# Editing a nanobody against a RelE/StbE family toxin

The target is a type II toxin-antitoxin system mRNA interferase toxin of the RelE/StbE family, from Rhodobacterales.

Target sequence: MTELYSIRFKSSVKKDLRSIPKQDVLRILNALEHLAQDPRPINSKPLTGRDGWRIRVGQYRAIYTINEQEIIIEVVKIGHRKNVYG

Starting nanobody, numbered sequentially: EVQLVESGGGVVQPGGSLRLSCVASRISSNDSNMAWYRQTPGNQRDWLATIYPEDLTGYADSVKGRFTVSRDNAKNTVYLQMNSLRPEDTALYYCRDNNHGYWGQGTLVTVSS

Predicted complex (target, then binder):
């Protein structure tokens, strides 16, 4: 049986999404929903030097962590590629 | 105990419409990403639609334009309006609180001539 990860958003992510055009928000959210079945898709990479992963969606990136024991993904930041790592 | 209870499933002809309901108890559905999935025998559950806080919505490509997710916060209820139904939409449909991982029991939708 394939377990689906629970997807949680850090509270600050709501603010991140408000600054993004609606069409791009929809694409980002669609990509994040697929993490529940595949937490490490081909368009993701682990972060260098710290815990977490990033998934690429066009010009945007989402930073998330994977808890395999609790089967939880937490999305911690979303932003334009120029800004999300800072 | 947290419960999600789906209803509204049934038998419908191709091209028809159904509205599914998911009533939440012991949680506030308006603070969670509430989602609909469906499953056929022997397959994984497929994501269909999610409604996020502030009524932002997302859809899988297979249902975009045909299905609409909505929420009535006064009733702590999430809906899935399904239009233009096709035989391949036949499945057990589940509501899920994607923030906490709670599932409903499912409601069966059969689309057949």
């Amino acid at each position: 049986m394939t377990e689906l990860y629970s997807i949680r958003f850090k509270s600050s992510v709501k603010k991140d999404l408000r600054s993004i055009p609606k069409q791009d928000v929809l694409r980002i959210l669609n990509a994040l929903e697929h993490l529940a079945q595949d937490p490490r898709p081909i368009n993701s990479k682990p972060l260098t030097g710290r815990d977490g992963w990033r998934i690429r969606v066009g010009q945007y990136r989402a930073i998330y962590t994977i808890n395999e024991q609790e089967i939880i993904i937490e999305v911690v930041k979303i932003g334009h590629r120029k800004n999300v790592y800072g | 105990e947290v419960q999600l209870v789906e209803s509204g499933g049934g038998v419908v002809q191709p091209g028809g419409s159904l509205r599914l309901s998911c009533v939440a108890s012991r949680i506030s559905s308006n603070d969670s990403n509430m989602a609909w999935y469906r499953q056929t025998p022997g397959n994984q559950r497929d994501w269909l639609a999610t409604i996020y806080p502030e009524d932002l919505t997302g859809y899988a490509d297979s249902v975009k334009g045909r299905f609409t997710v909505s929420r009535d916060n006064a009733k702590n209820t999430v809906y899935l309006q399904m239009n233009s139904l096709r035989p391949e939409d036949t499945a057990l449909y589940y509501c899920r609180d994607n923030n906490h991982g709670y599932w409903g029991q499912g409601t069966l939708v059969t689309v057949s001539s």

All structures and changes in binding here come from prediction, not measurement.

## The CDR3 and CDR2 loops

Problem: What does G101S do in the binder's CDR3?

Solution: Computed binding is about the same, and the starting design remains the parent, the best design so far. Neither version can be placed reliably on the target, so no contacts can be compared.

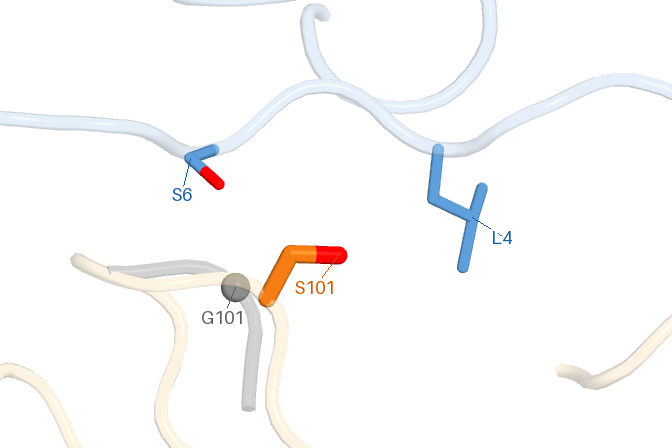
G101S beside target L4 and S6, with the old side chain gray, the new one orange and target residues blue. In every panel, a dashed line is a polar contact in that particular model; the text goes by what most predictions agree on, which may be fewer bonds.

Problem: How does L56A in CDR2 fare?

Solution: The predicted effect is negative, and the edit is dropped. Alanine offers less hydrophobic surface than leucine, but with the binding position uncertain, the loss cannot be traced to a contact.

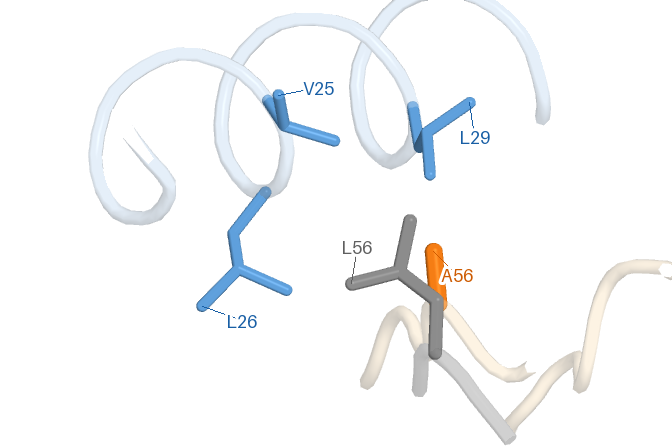
L56A with target V25, L26 and L29.

Problem: What about T50K+N99L, spanning CDR2 and CDR3?

Solution: This candidate is a poorer predicted binder, so the parent stays. There is still no dependable model of the complex, and either edit could be responsible.

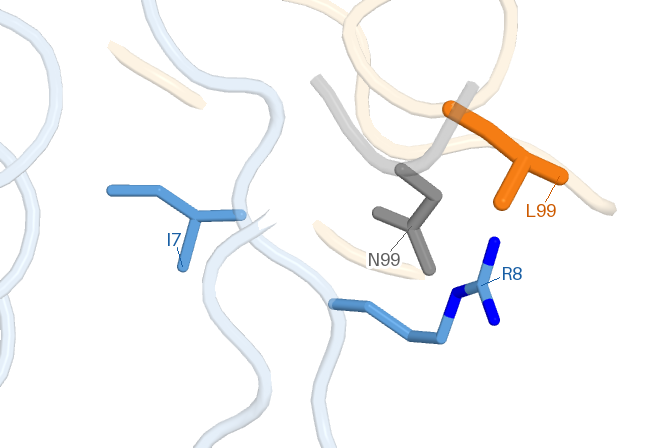
N99L near target I7 and R8.

## Along CDR2

Problem: What follows from E54V?

Solution: It is predicted to be tolerated, without a gain, and is not kept. Exchanging a negative charge for a small hydrophobic side chain leaves the nanobody's placement unresolved.

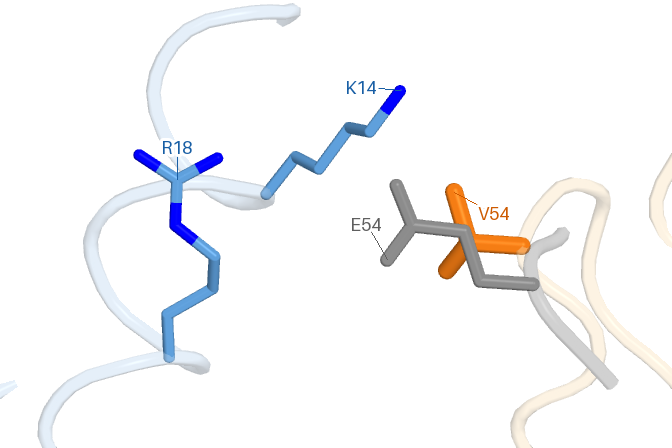
E54V with target K14 and R18.

Problem: How does G58I affect the design?

Solution: Computed binding goes up, making this candidate the parent. A credible complex now emerges, with binder I58 resting against L26, L29 and E33 on a target helix. Glycine has no side chain, so isoleucine plausibly supplies a missing hydrophobic anchor on those leucines.

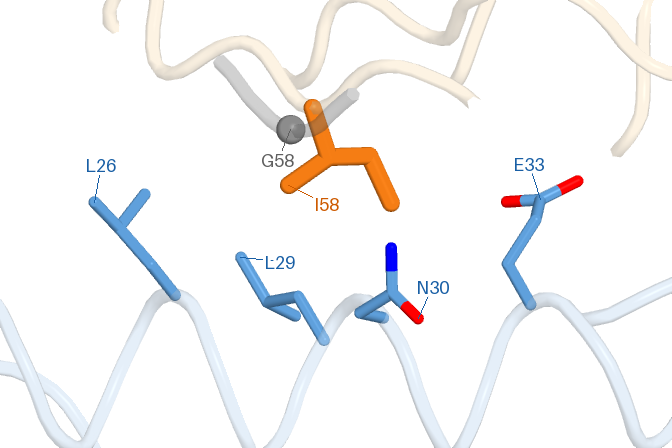
G58I alongside target L26, L29, N30 and E33.

Problem: What happens with Y52S+E54L?

Solution: The pair is predicted to be severely damaging and is discarded. In the parent, Y52 lies against target F9 and L29 and hydrogen-bonds to target E33, while binder E54 only grazes target R18. After the edits, the nanobody no longer docks convincingly. Losing the aromatic ring is a likely cause, though this candidate alone cannot separate the edits.

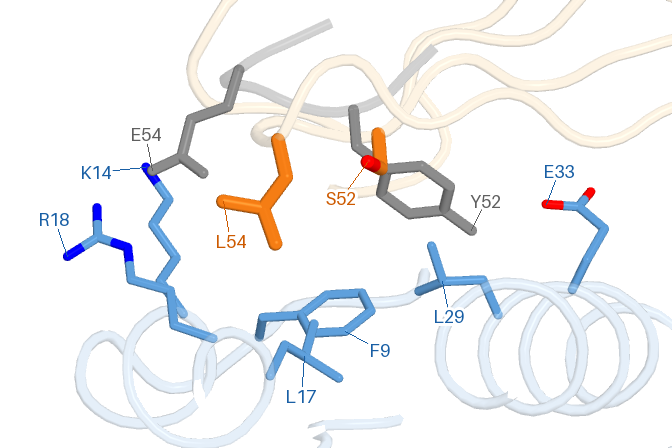
Y52S+E54L among target F9, K14, L17, R18, L29 and E33.

Problem: What does E54L do alone?

Solution: Its predicted effect is positive, and it is carried forward. Like glutamate, leucine only brushes target R18, although binder I58 gains contact with target N30. The local contacts do not explain the gain, but the result points to Y52S as the harmful half of the previous pair.

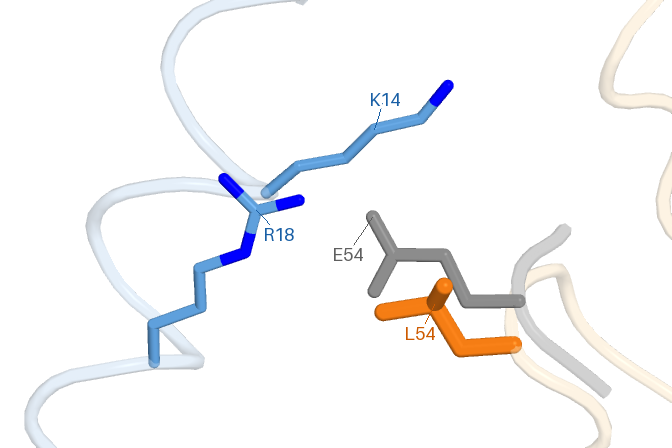
E54L near target K14 and R18.

Problem: How does T50Y compare with the parent?

Solution: Computed binding goes down sharply, so T50 stays. This threonine sits against target E33 and hydrogen-bonds to it; with tyrosine, the complex becomes uncertain. The large ring probably does not fit the space.

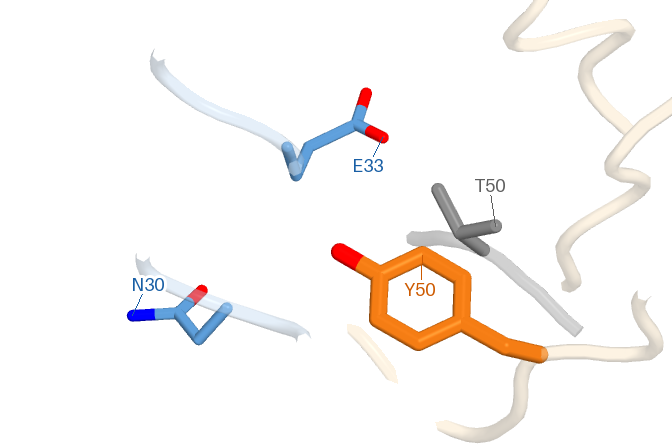
T50Y beside target N30 and E33.

Problem: What comes of Y52F, which removes a hydroxyl group?

Solution: The candidate is a better predicted binder and becomes the parent. Phenylalanine keeps the contacts with target F9 and L29 while giving up the hydrogen bond to target E33. The ring, more than the hydroxyl, appears to be what this hydrophobic patch needs.

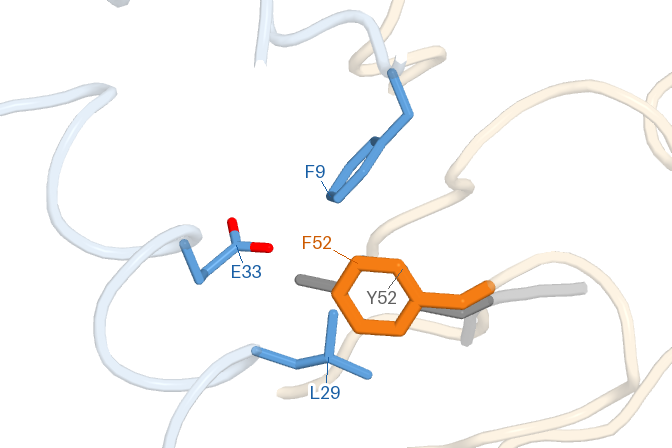
Y52F with target F9, L29 and E33.

## CDR3, CDR1 and the target's strand

Problem: What is the effect of N99I in CDR3?

Solution: It is predicted to be damaging and is rejected. Isoleucine keeps the backbone hydrogen bond to target R8, adds one to target S6 and leans on R8, but binder L56 loses contact with target L29. Gains along the strand may come at the expense of the fit of CDR2.

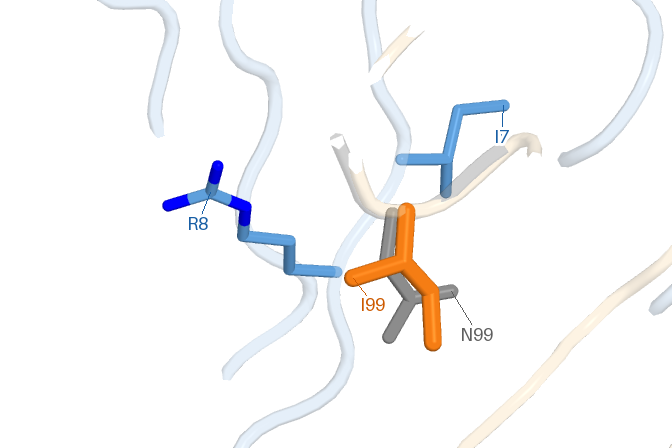
N99I beside target I7 and R8.

Problem: How does S32D+N98Q, in CDR1 and CDR3, turn out?

Solution: It is predicted to be advantageous, and both edits are kept. Binder position 32 has no lasting target contact before or after. Q98 retains the backbone-to-backbone hydrogen bond with target I7, but here lacks the bond N98 makes to target E33.

Elsewhere, binder D31 gains a salt bridge to target K14, binder N33 a hydrogen bond to the backbone of target I7, and binder P53 contact with target F9. The loops may settle more favorably, though neither edit can be credited alone.

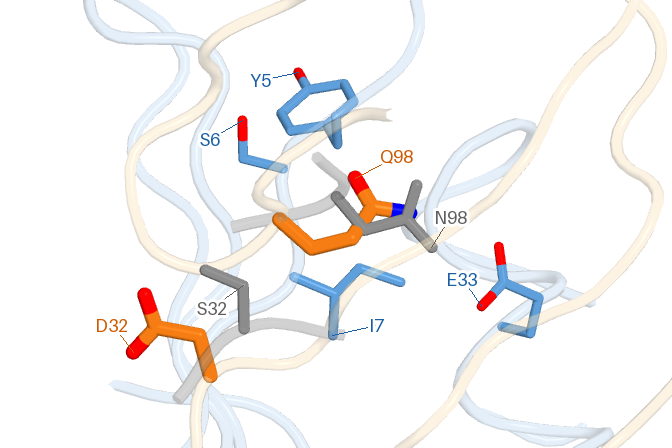
S32D+N98Q with target Y5, S6, I7 and E33.

Problem: What does N99T bring?

Solution: Computed binding goes up, and the edit joins the parent. N99 at this stage simply rests on target R8; threonine does so too and adds a backbone hydrogen bond to it. Binder R45 reaches target M1, while binder N33 and L54 lose their respective contacts with target F9 and L17. Threonine's small, branched, polar side chain may suit this strand better than bulkier isoleucine, although their parents differ.

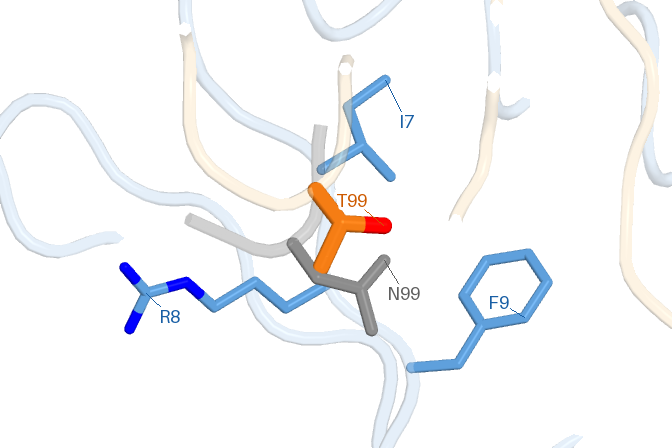
N99T alongside target I7, R8 and F9.

## CDR2 and the target's helices

Problem: How does the design respond to F52H?

Solution: The predicted effect is negative, and F52 is retained. Histidine still meets target F9 and L29, but the contacts that binder D31, N33 and P53 gain with S32D+N98Q disappear. New packing of binder N33 on target F9 and binder T50 on target E33 does not compensate. As with tyrosine, a more polar ring seems less suited to this patch.

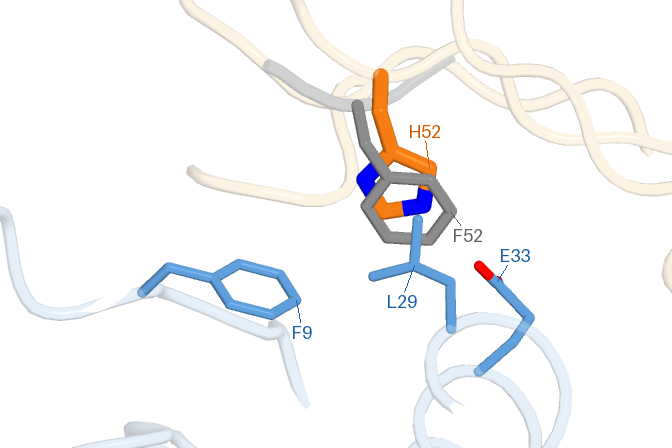
F52H near target F9, L29 and E33.

Problem: Where does L54H lead?

Solution: It gives a poorer predicted binder and is set aside. In the current parent, L54 lies against target K14 and R18, probably along their hydrocarbon stems. Histidine trades this for a hydrogen bond to K14, and the same contacts of binder D31, N33 and P53 are lost. Nonpolar packing may be worth more here than a polar bond.

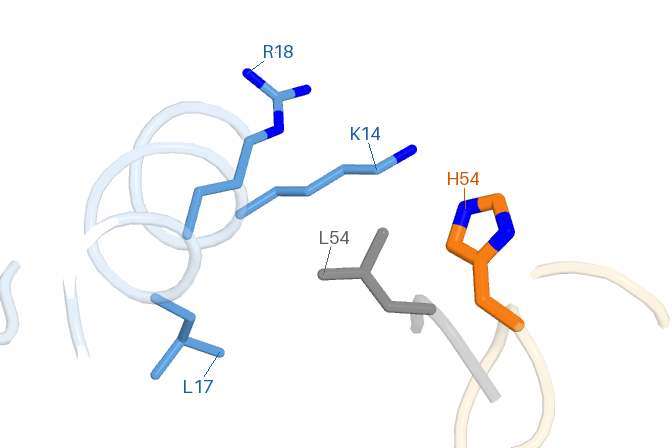
L54H with target K14, L17 and R18.

Problem: What about L54I, a swap between isomers?

Solution: This candidate is inferior by the computed score, so leucine stays. Isoleucine touches target K14 but not R18. Binder D31 loses its salt bridge and binder P53 parts from target F9 and K14, although binder N33 and T50 gain packing. Shape seems to matter as well as hydrophobicity: isoleucine and valine both branch next to the backbone, and neither brings a gain.

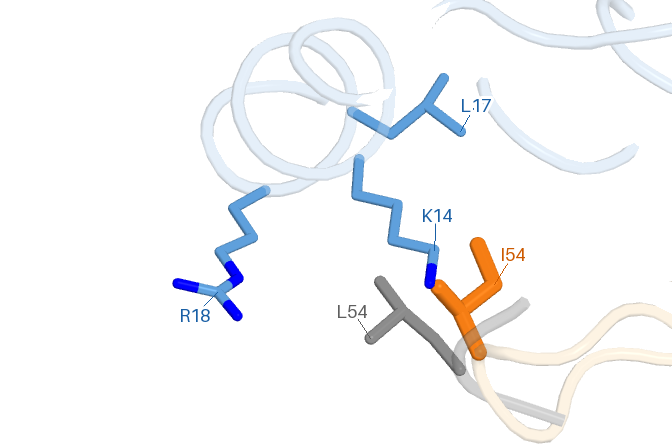
L54I beside target K14, L17 and R18.

Problem: What results from L56G?

Solution: The predicted effect is strongly negative, and the parent stands. Binder L56 nestles among target L17, K22, V25, L26 and L29, whereas glycine holds no stable contact. The salt bridge of binder D31 and the packing of binder P53 also vanish, while binder T50 gains packing on target E33. Leucine probably plugs a hydrophobic pocket, which would also fit the result for L56A.

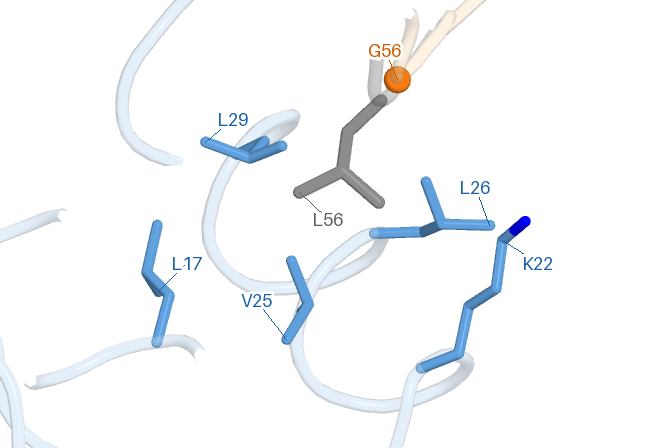
L56G among target L17, K22, V25, L26 and L29.

## The whole interface

The best design carries S32D+Y52F+E54L+G58I+N98Q+N99T. It is a far better predicted binder than the start, with a confidently modelled interface.

Final sequence: EVQLVESGGGVVQPGGSLRLSCVASRISSNDDNMAWYRQTPGNQRDWLATIFPLDLTIYADSVKGRFTVSRDNAKNTVYLQMNSLRPEDTALYYCRDQTHGYWGQGTLVTVSS

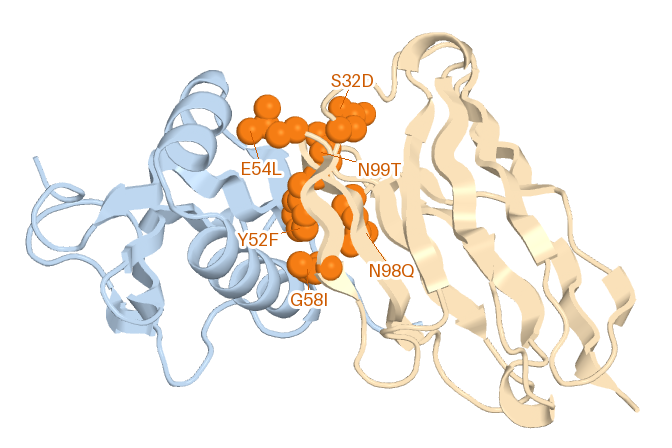
The final complex, with the target pale blue, the binder pale orange and side chains that differ from the start as orange spheres.

The predictions favor a hydrophobic CDR2: a nonpolar ring at 52 against target F9 and L29, leucine at 54 along target K14 and R18, leucine at 56 among the helices, and isoleucine at 58 over target L29, N30 and E33.

Around this core they favor polar contacts. Binder N33, Q98 and T99 hydrogen-bond to the target strand at I7 and R8, and acidic binder D31 pairs with target K14. In the final model, target E33 takes hydrogen bonds from binder W47, T50 and Q98. Binder Y37, Q44, R45, R96 and W103, all unedited, meet the target's N-terminal stretch.

The predictions argue against shrinking binder position 56, a bulky ring at 50, histidine or probably serine at 52, histidine or isoleucine at 54, and isoleucine at 99, even where such an edit adds a hydrogen bond.